A minibinder for the molybdopterin synthase sulfur carrier subunit

The target was the bacterial molybdopterin synthase sulfur carrier subunit: MASKTVSVRYFAALREQRGLSEESRQTVAETPAELYEELKAEFGFSLRRDQLRVATNSSYVEMNSPLKEGDVLTFIPPVAGG

The starting binder was a helical protein of 71 residues: SDKKKIKEIEKRMLRVIEKYLKKYKGNKEKQRDILELGKIQLNEYKKNIAKIDLDDAEDEFDILLSHILNQ

The site combined a largely nonpolar patch, formed by the target's Phe11, Ala55, Tyr60, Thr74 and Ile76, with the charged side chains of Arg9, Arg15, Glu22 and Arg53. The binder's second helix lay across this surface, while its third helix met Phe11 and the target loop running from Pro77 to Ala80. All structures and binding effects described here were computed, and only experiments could confirm them. Each candidate was made from, and compared with, the best design so far, called the reference.

The first candidate combined Glu29Gln, Arg32Lys, Glu44His and Ile63Thr, and was predicted to bind more tightly than the starting design. On the second helix, Gln29 still lay against the target's Arg15, but without the glutamate's salt bridge or, in this model, its hydrogen bond to Ser21. Lys32 kept the salt bridge to the target's Glu22 and avoided the arginine's close approach to the similarly charged Arg9. His44 gave up a salt bridge to the target's Arg53 while staying against Tyr60, and Thr63 on the third helix sat more snugly against the target's Val79. Relief of charge repulsion may have helped, although no single substitution could be credited. The candidate became the reference.

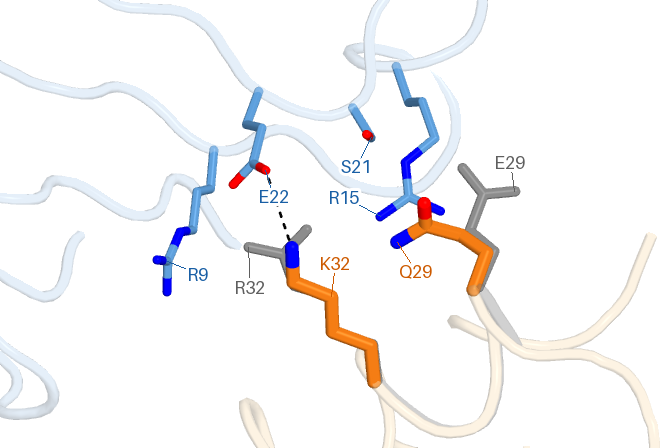
Glu29Gln and Arg32Lys beside the target's Arg9, Arg15, Ser21 and Glu22, with old side chains in gray, new ones in orange and target residues in blue. These views use one predicted model apiece and draw its polar contacts as dashes; the text counts only contacts that most of the models share.

Lys4Glu left predicted binding about the same. Neither side chain made a lasting contact with the target from this position on the first helix, which probably explained why a reversal of charge mattered so little. The reference kept Lys4.

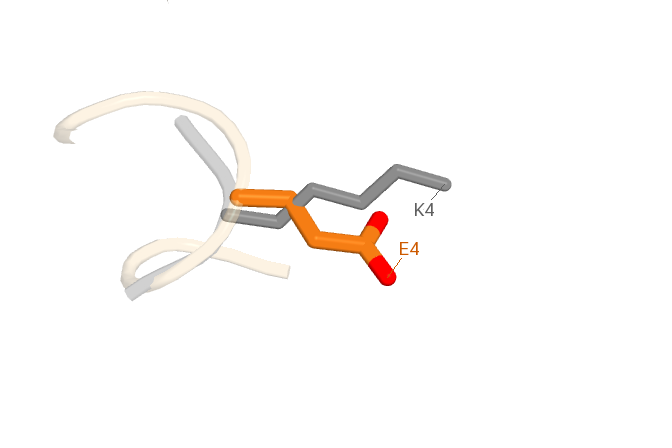
Lys4Glu, with no target residue near enough to be drawn.

With His67Gly, the binder was predicted to bind more tightly. The histidine, on the third helix, had rested against the target's Val79. Glycine only grazed that residue, but the binder's neighboring Ile68 gained a contact with it. Glycine usually costs a helix some stability, so the benefit may have come from clearing room for a better nonpolar fit against the target loop. The substitution was carried forward.

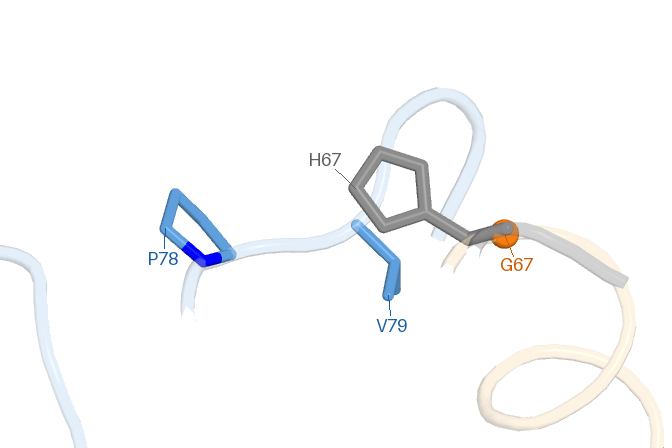
His67Gly beside the target's Pro78 and Val79.

A candidate bearing Asp33Asn, Lys39Asn, Ile40Gln and Gln41Trp was predicted to bind far more weakly. In the reference, Asp33 had paired with the target's Arg15 and touched Phe11, Lys39 had leaned on the target's Ser58, and Gln41 had formed a hydrogen bond to its Tyr60. Ile40 had nestled among the target's Ala55, Ser58, Tyr60, Thr74 and Ile76. The candidate could not be placed reliably on the target, so its contacts were unknown. The loss of a paired charge and the arrival of a polar amide at a mostly nonpolar patch were both plausible causes. It was set aside.

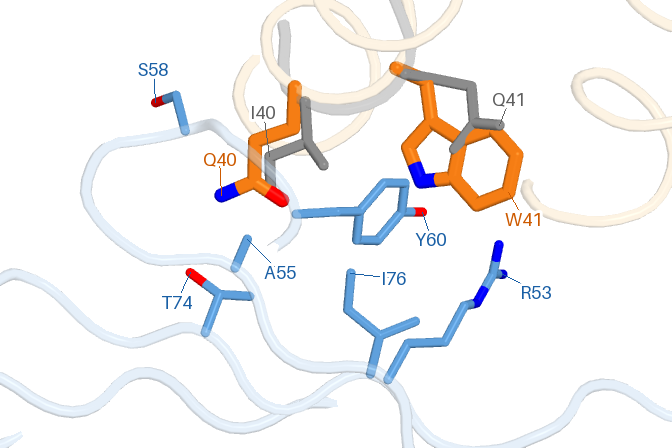
Ile40Gln and Gln41Trp laid onto the reference pose, near the target's Arg53, Ala55, Tyr60 and Ile76.

Asp33Ser, Glu36Thr, Ile40Leu and Leu64His together also gave much weaker predicted binding. Besides altering Asp33 and Ile40, this set removed Glu36, which had lain against the target's Arg9 and Phe11, with a salt bridge to Arg9 and a hydrogen bond to Thr74. Leu64, on the third helix, had only brushed the target. No dependable bound arrangement emerged to show which change did the damage, and none was kept.

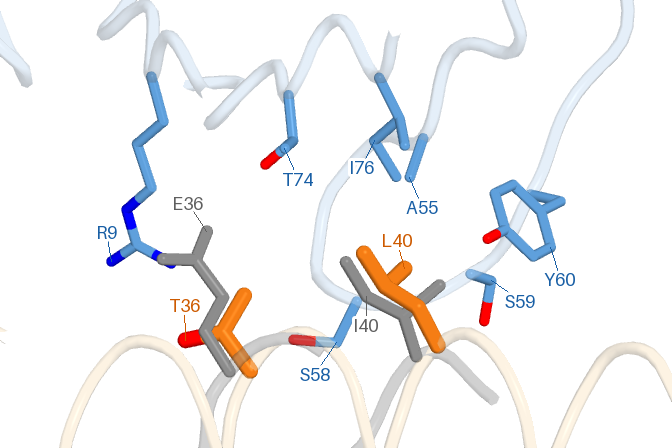
Ile40Leu and Glu36Thr among the target's Arg9, Ala55, Ser58, Tyr60, Thr74 and Ile76.

The combination of Gln29Glu, Gln41His, Thr63Ile and Gly67His, which restored three starting residues, was predicted to bind far more weakly. Several contacts looked favorable: Glu29 regained its salt bridge to the target's Arg15, His41 kept a hydrogen bond to the target's Tyr60, and the binder's Glu60 paired with the target's Arg53. On the third helix, Ile63 and Leu64 now pressed on the target's Val79, whereas Ile68 lost that contact and His67 found no stable partner. The shift at Ile68 was consistent with the earlier benefit of glycine, but the contacts did not explain so large a loss. The reference stood.

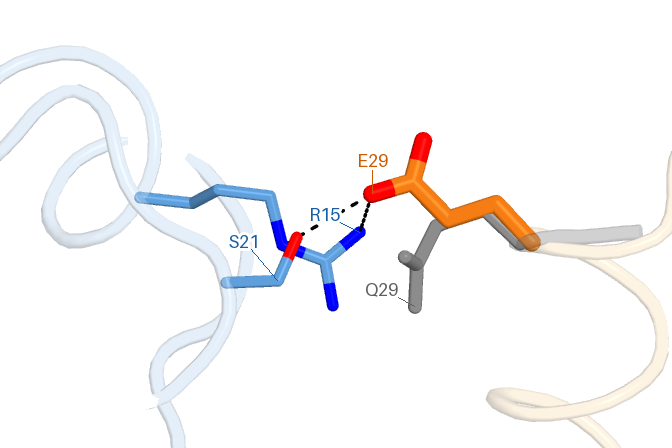
Gln29Glu beside the target's Arg15 and Ser21.

When Gln29Asp, Ile40Gln, Leu64Phe and Gly67Tyr were introduced, predicted binding weakened sharply. Gln29 had touched the target's Arg15 and, in the current reference, formed a hydrogen bond to Ser21. The candidate shortened that side chain, made position 40 polar and added aromatic bulk at positions near the target's Val79. Any of these might have spoiled the fit, but its placement was too uncertain to tell, and it was discarded.

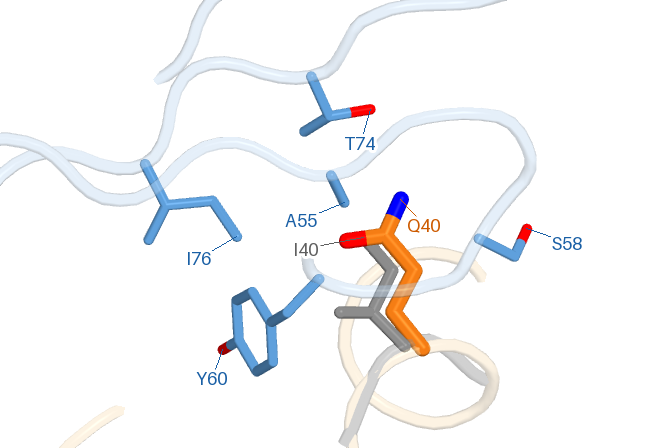
Ile40Gln laid onto the reference pose, among the target's Ala55, Ser58, Tyr60, Thr74 and Ile76.

The candidate with Leu37Phe, Lys39Val, Leu64Arg and Ile68Val was predicted to bind much more weakly. Phe37 preserved the leucine's contacts with the target's Phe11 and Ile76, but Val39 scarcely reached the target's Ser58. Arg64 brought a positive charge close to the target's Arg53, and Val68 held on to the target's Phe11 while losing Pro77 and Val79. Repulsion and thinner packing probably both contributed, in unknown proportions. These substitutions were dropped.

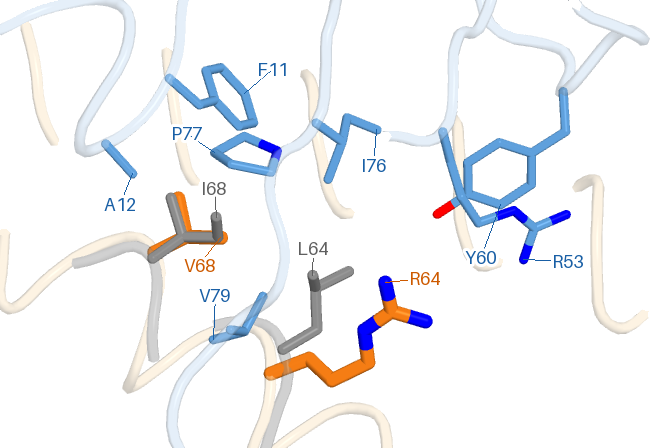
Ile68Val and Leu64Arg near the target's Phe11, Arg53, Tyr60, Pro77 and Val79.

Met13Val made no appreciable difference to predicted binding. Like position 4, this position belonged to the first helix, and neither the methionine nor the smaller valine engaged the target consistently. Met13 stayed in the reference.

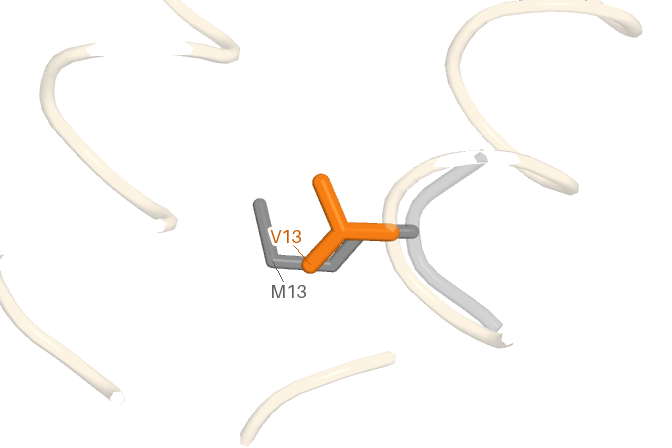
Met13Val, with no target residue within drawing distance.

Ile68Thr was predicted to make the binder bind more weakly. Isoleucine had reached from the third helix to the target's Phe11, Pro77 and Val79, whereas threonine reached only Phe11. Valine, which is similar in shape to threonine but nonpolar, had lost the same contacts. This suggested that the length of the side chain mattered here, quite apart from any cost of the hydroxyl group. Ile68 was retained.

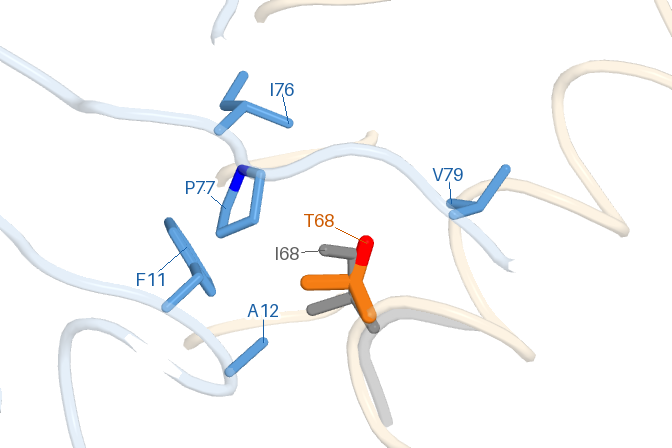
Ile68Thr beside the target's Phe11, Pro77 and Val79.

On its own, Ile40His produced a large loss of predicted binding. The isoleucine had filled the space bounded by the target's Ala55, Ser58, Tyr60, Thr74 and Ile76, and with histidine the binder had no well-defined position on the target. A flat, polar ring was apparently a poor match for a surface suited to a branched hydrocarbon. The substitution was rejected, having shown that a change at position 40 alone could undo the modelled complex.

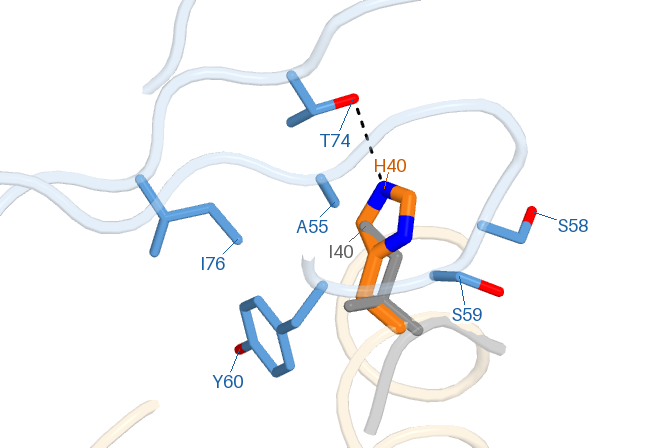
Ile40His among the target's Ala55, Ser58, Ser59, Tyr60, Thr74 and Ile76.

The Gln29His candidate was predicted to bind more weakly. Glutamine had lain along the target's Arg15 and formed a hydrogen bond to Ser21, and histidine sustained neither interaction. Although both side chains can form hydrogen bonds, the ring probably lacked the flexible reach needed here. The reference kept Gln29.

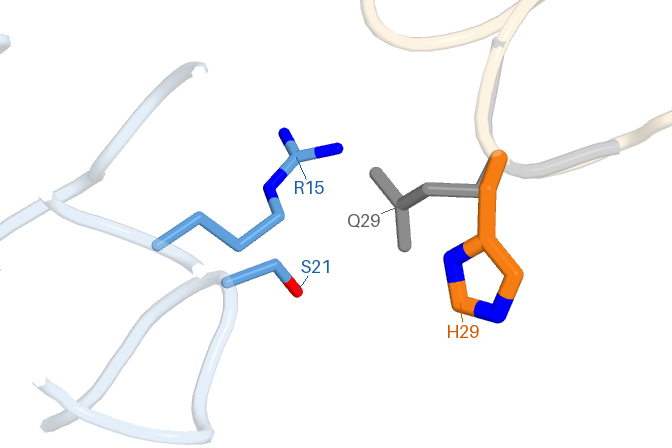
Gln29His near the target's Arg15 and Ser21.

For Ile40Leu, the prediction was again weaker binding. Leucine occupied much the same site but touched the target's Ser59 in place of Thr74. Nearby, the binder's Asn43 gained a hydrogen bond to Ser59, while its Leu37 lost contact with the target's Ile76. Because leucine and isoleucine are alike in size and differ in where they branch, the result implied that this site selected for shape as well as nonpolar character. Ile40 remained.

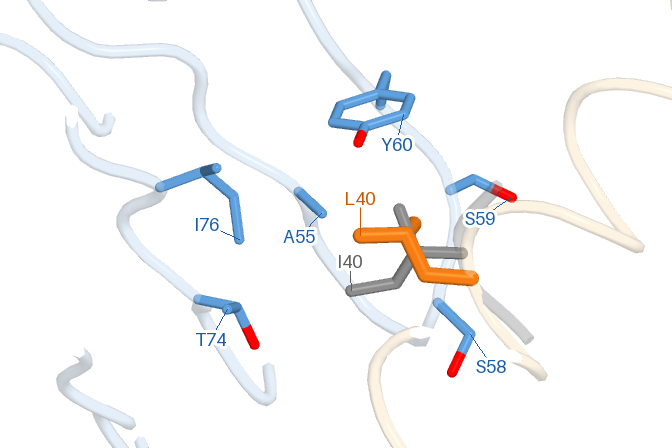
Ile40Leu among the target's Ala55, Ser58, Ser59, Tyr60, Thr74 and Ile76.

Glu36Ile yielded a candidate predicted to bind more tightly. This second-helix position lost its salt bridge to the target's Arg9 and its hydrogen bond to Thr74, but stayed in contact with Arg9 and Phe11. A carboxylate must shed water to enter an interface, and its polar partners do not always repay that cost. Isoleucine may have covered the phenyl ring and the hydrocarbon part of the arginine more cheaply. This candidate became the reference.

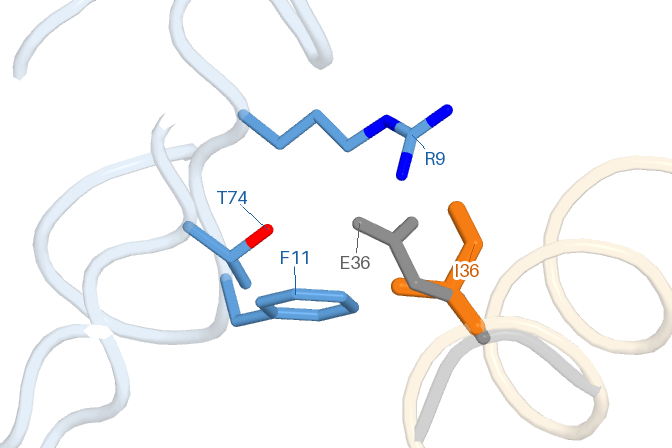
Glu36Ile beside the target's Arg9, Phe11 and Thr74.

With Ile40Ser, Gln41Phe, Leu64Trp and Ile68Val, binding was predicted to be far weaker. The set shrank Ile40 at the nonpolar patch and Ile68 beside the target's Phe11 and Val79. It also removed the amide that had formed a hydrogen bond to the target's Tyr60, and put a large ring where Leu64 had made only glancing contact. Lost packing was a reasonable suspect, but there was no trustworthy model of the complex in which to check it. The reference was unchanged.

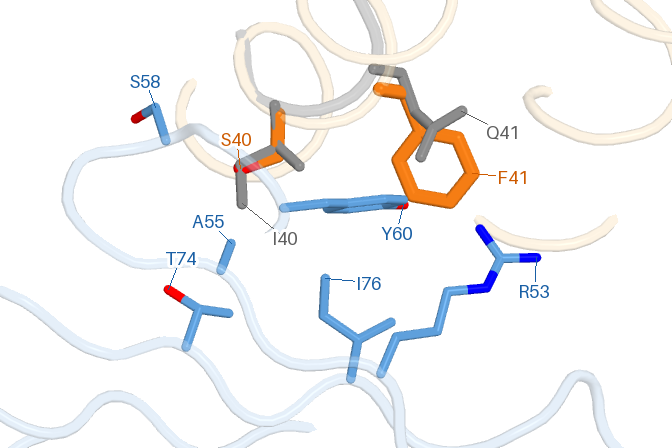
Ile40Ser and Gln41Phe near the target's Arg53, Ala55, Ser58, Tyr60 and Ile76.

The Ile36Val candidate was predicted to bind about as tightly as the reference. Valine met the target's Arg9 and Phe11 just as isoleucine had, suggesting that a compact, branched nonpolar side chain was sufficient at this position. With no clear gain from the change, Ile36 was kept.

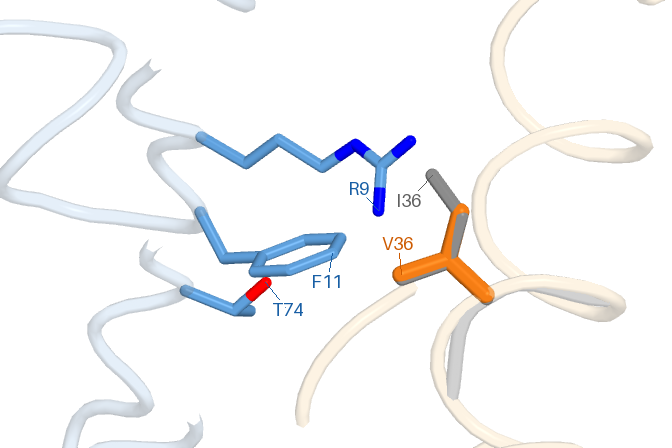
Ile36Val beside the target's Arg9, Phe11 and Thr74.

Gln29Glu, Lys32Arg, Ile36Glu and His44Glu, all returns to the starting sequence, greatly weakened predicted binding. The glutamates at 29, 36 and 44 recovered their salt bridges to the target's Arg15, Arg9 and Arg53, respectively. Arg32 kept the pairing with the target's Glu22 but again came close to Arg9. That repulsion and the cost of stripping water from the charged groups may have outweighed the added ion pairs, although only position 36 had been compared in isolation. The reversions were not adopted.

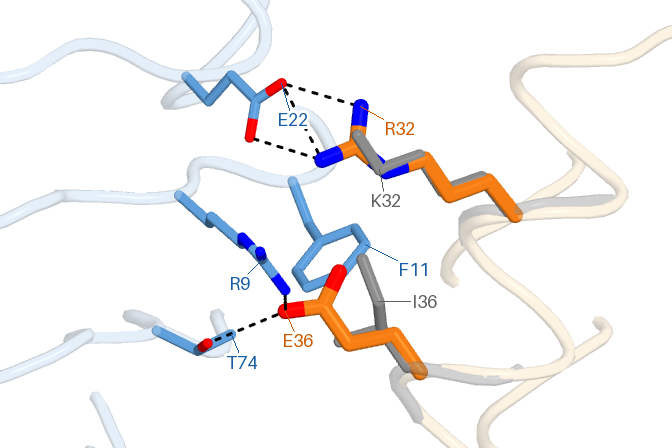
Ile36Glu and Lys32Arg near the target's Arg9, Phe11, Glu22 and Thr74.

A candidate carrying Ile36Met, Ile40Trp, Thr63Val and Leu64Met was predicted to bind far more weakly. It replaced the isoleucines that had fitted closely against the target at 36 and 40, along with third-helix residues that had only skimmed the surface around the target's Val79. No convincing bound position was found. Tryptophan was probably too bulky for a site sensitive even to leucine, though its effect was not separated from the others. The candidate was not kept.

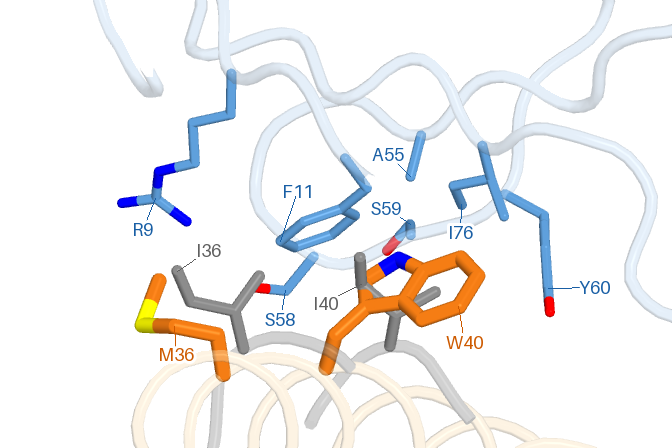
Ile40Trp and Ile36Met among the target's Arg9, Phe11, Ala55, Ser58, Tyr60 and Ile76.

The best design overall carried Glu29Gln, Arg32Lys, Glu36Ile, Glu44His, Ile63Thr and His67Gly. Its interface was modelled with confidence, and it was predicted to bind far more tightly than the starting design.

Its sequence was: SDKKKIKEIEKRMLRVIEKYLKKYKGNKQKQKDILILGKIQLNHYKKNIAKIDLDDAEDEFDTLLSGILNQ

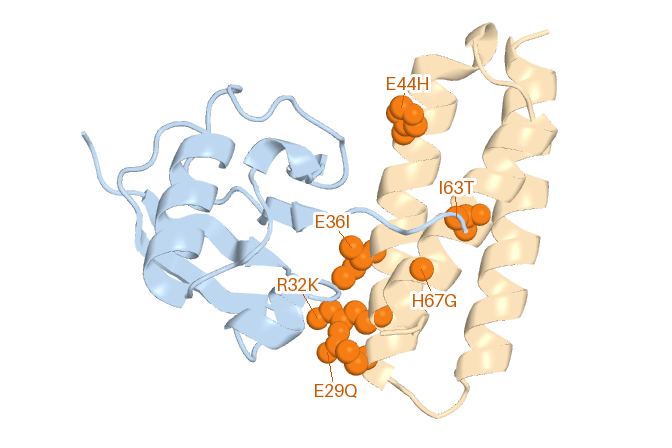
The whole final complex, with the target in pale blue, the binder in pale orange and the side chains that differ from the start as orange spheres.

For this target, the predictions favored a closely fitted nonpolar core on the binder's second helix. Position 40 called for isoleucine against the target's Ala55, Ser58, Tyr60, Thr74 and Ile76, and every candidate that replaced it fared worse. Position 36 favored isoleucine or valine against the target's Arg9 and Phe11, with the binder's Leu37 alongside covering Phe11 and Ile76. On the third helix, the preferred arrangement was an isoleucine at 68, long enough to reach the target's Phe11 and Val79, next to a glycine at 67.

Around that core, the favored design used Gln29 to meet the target's Arg15 and Ser21, and Lys32 and Asp33 to pair with the target's Glu22 and Arg15. Its Gln41 and His44 engaged the target's Tyr60, and its Lys39 and Asn43 the target's Ser58. Of these polar residues, only Gln29 was tested alone. The predictions argued against polar, bulky or differently branched residues at 40, a shorter side chain at 68 and histidine at 29, and more tentatively against positive charges close to the target's Arg9 or Arg53. They also gave no support to matching every target arginine with a glutamate, since the best design gave up such salt bridges and was still expected to bind more tightly.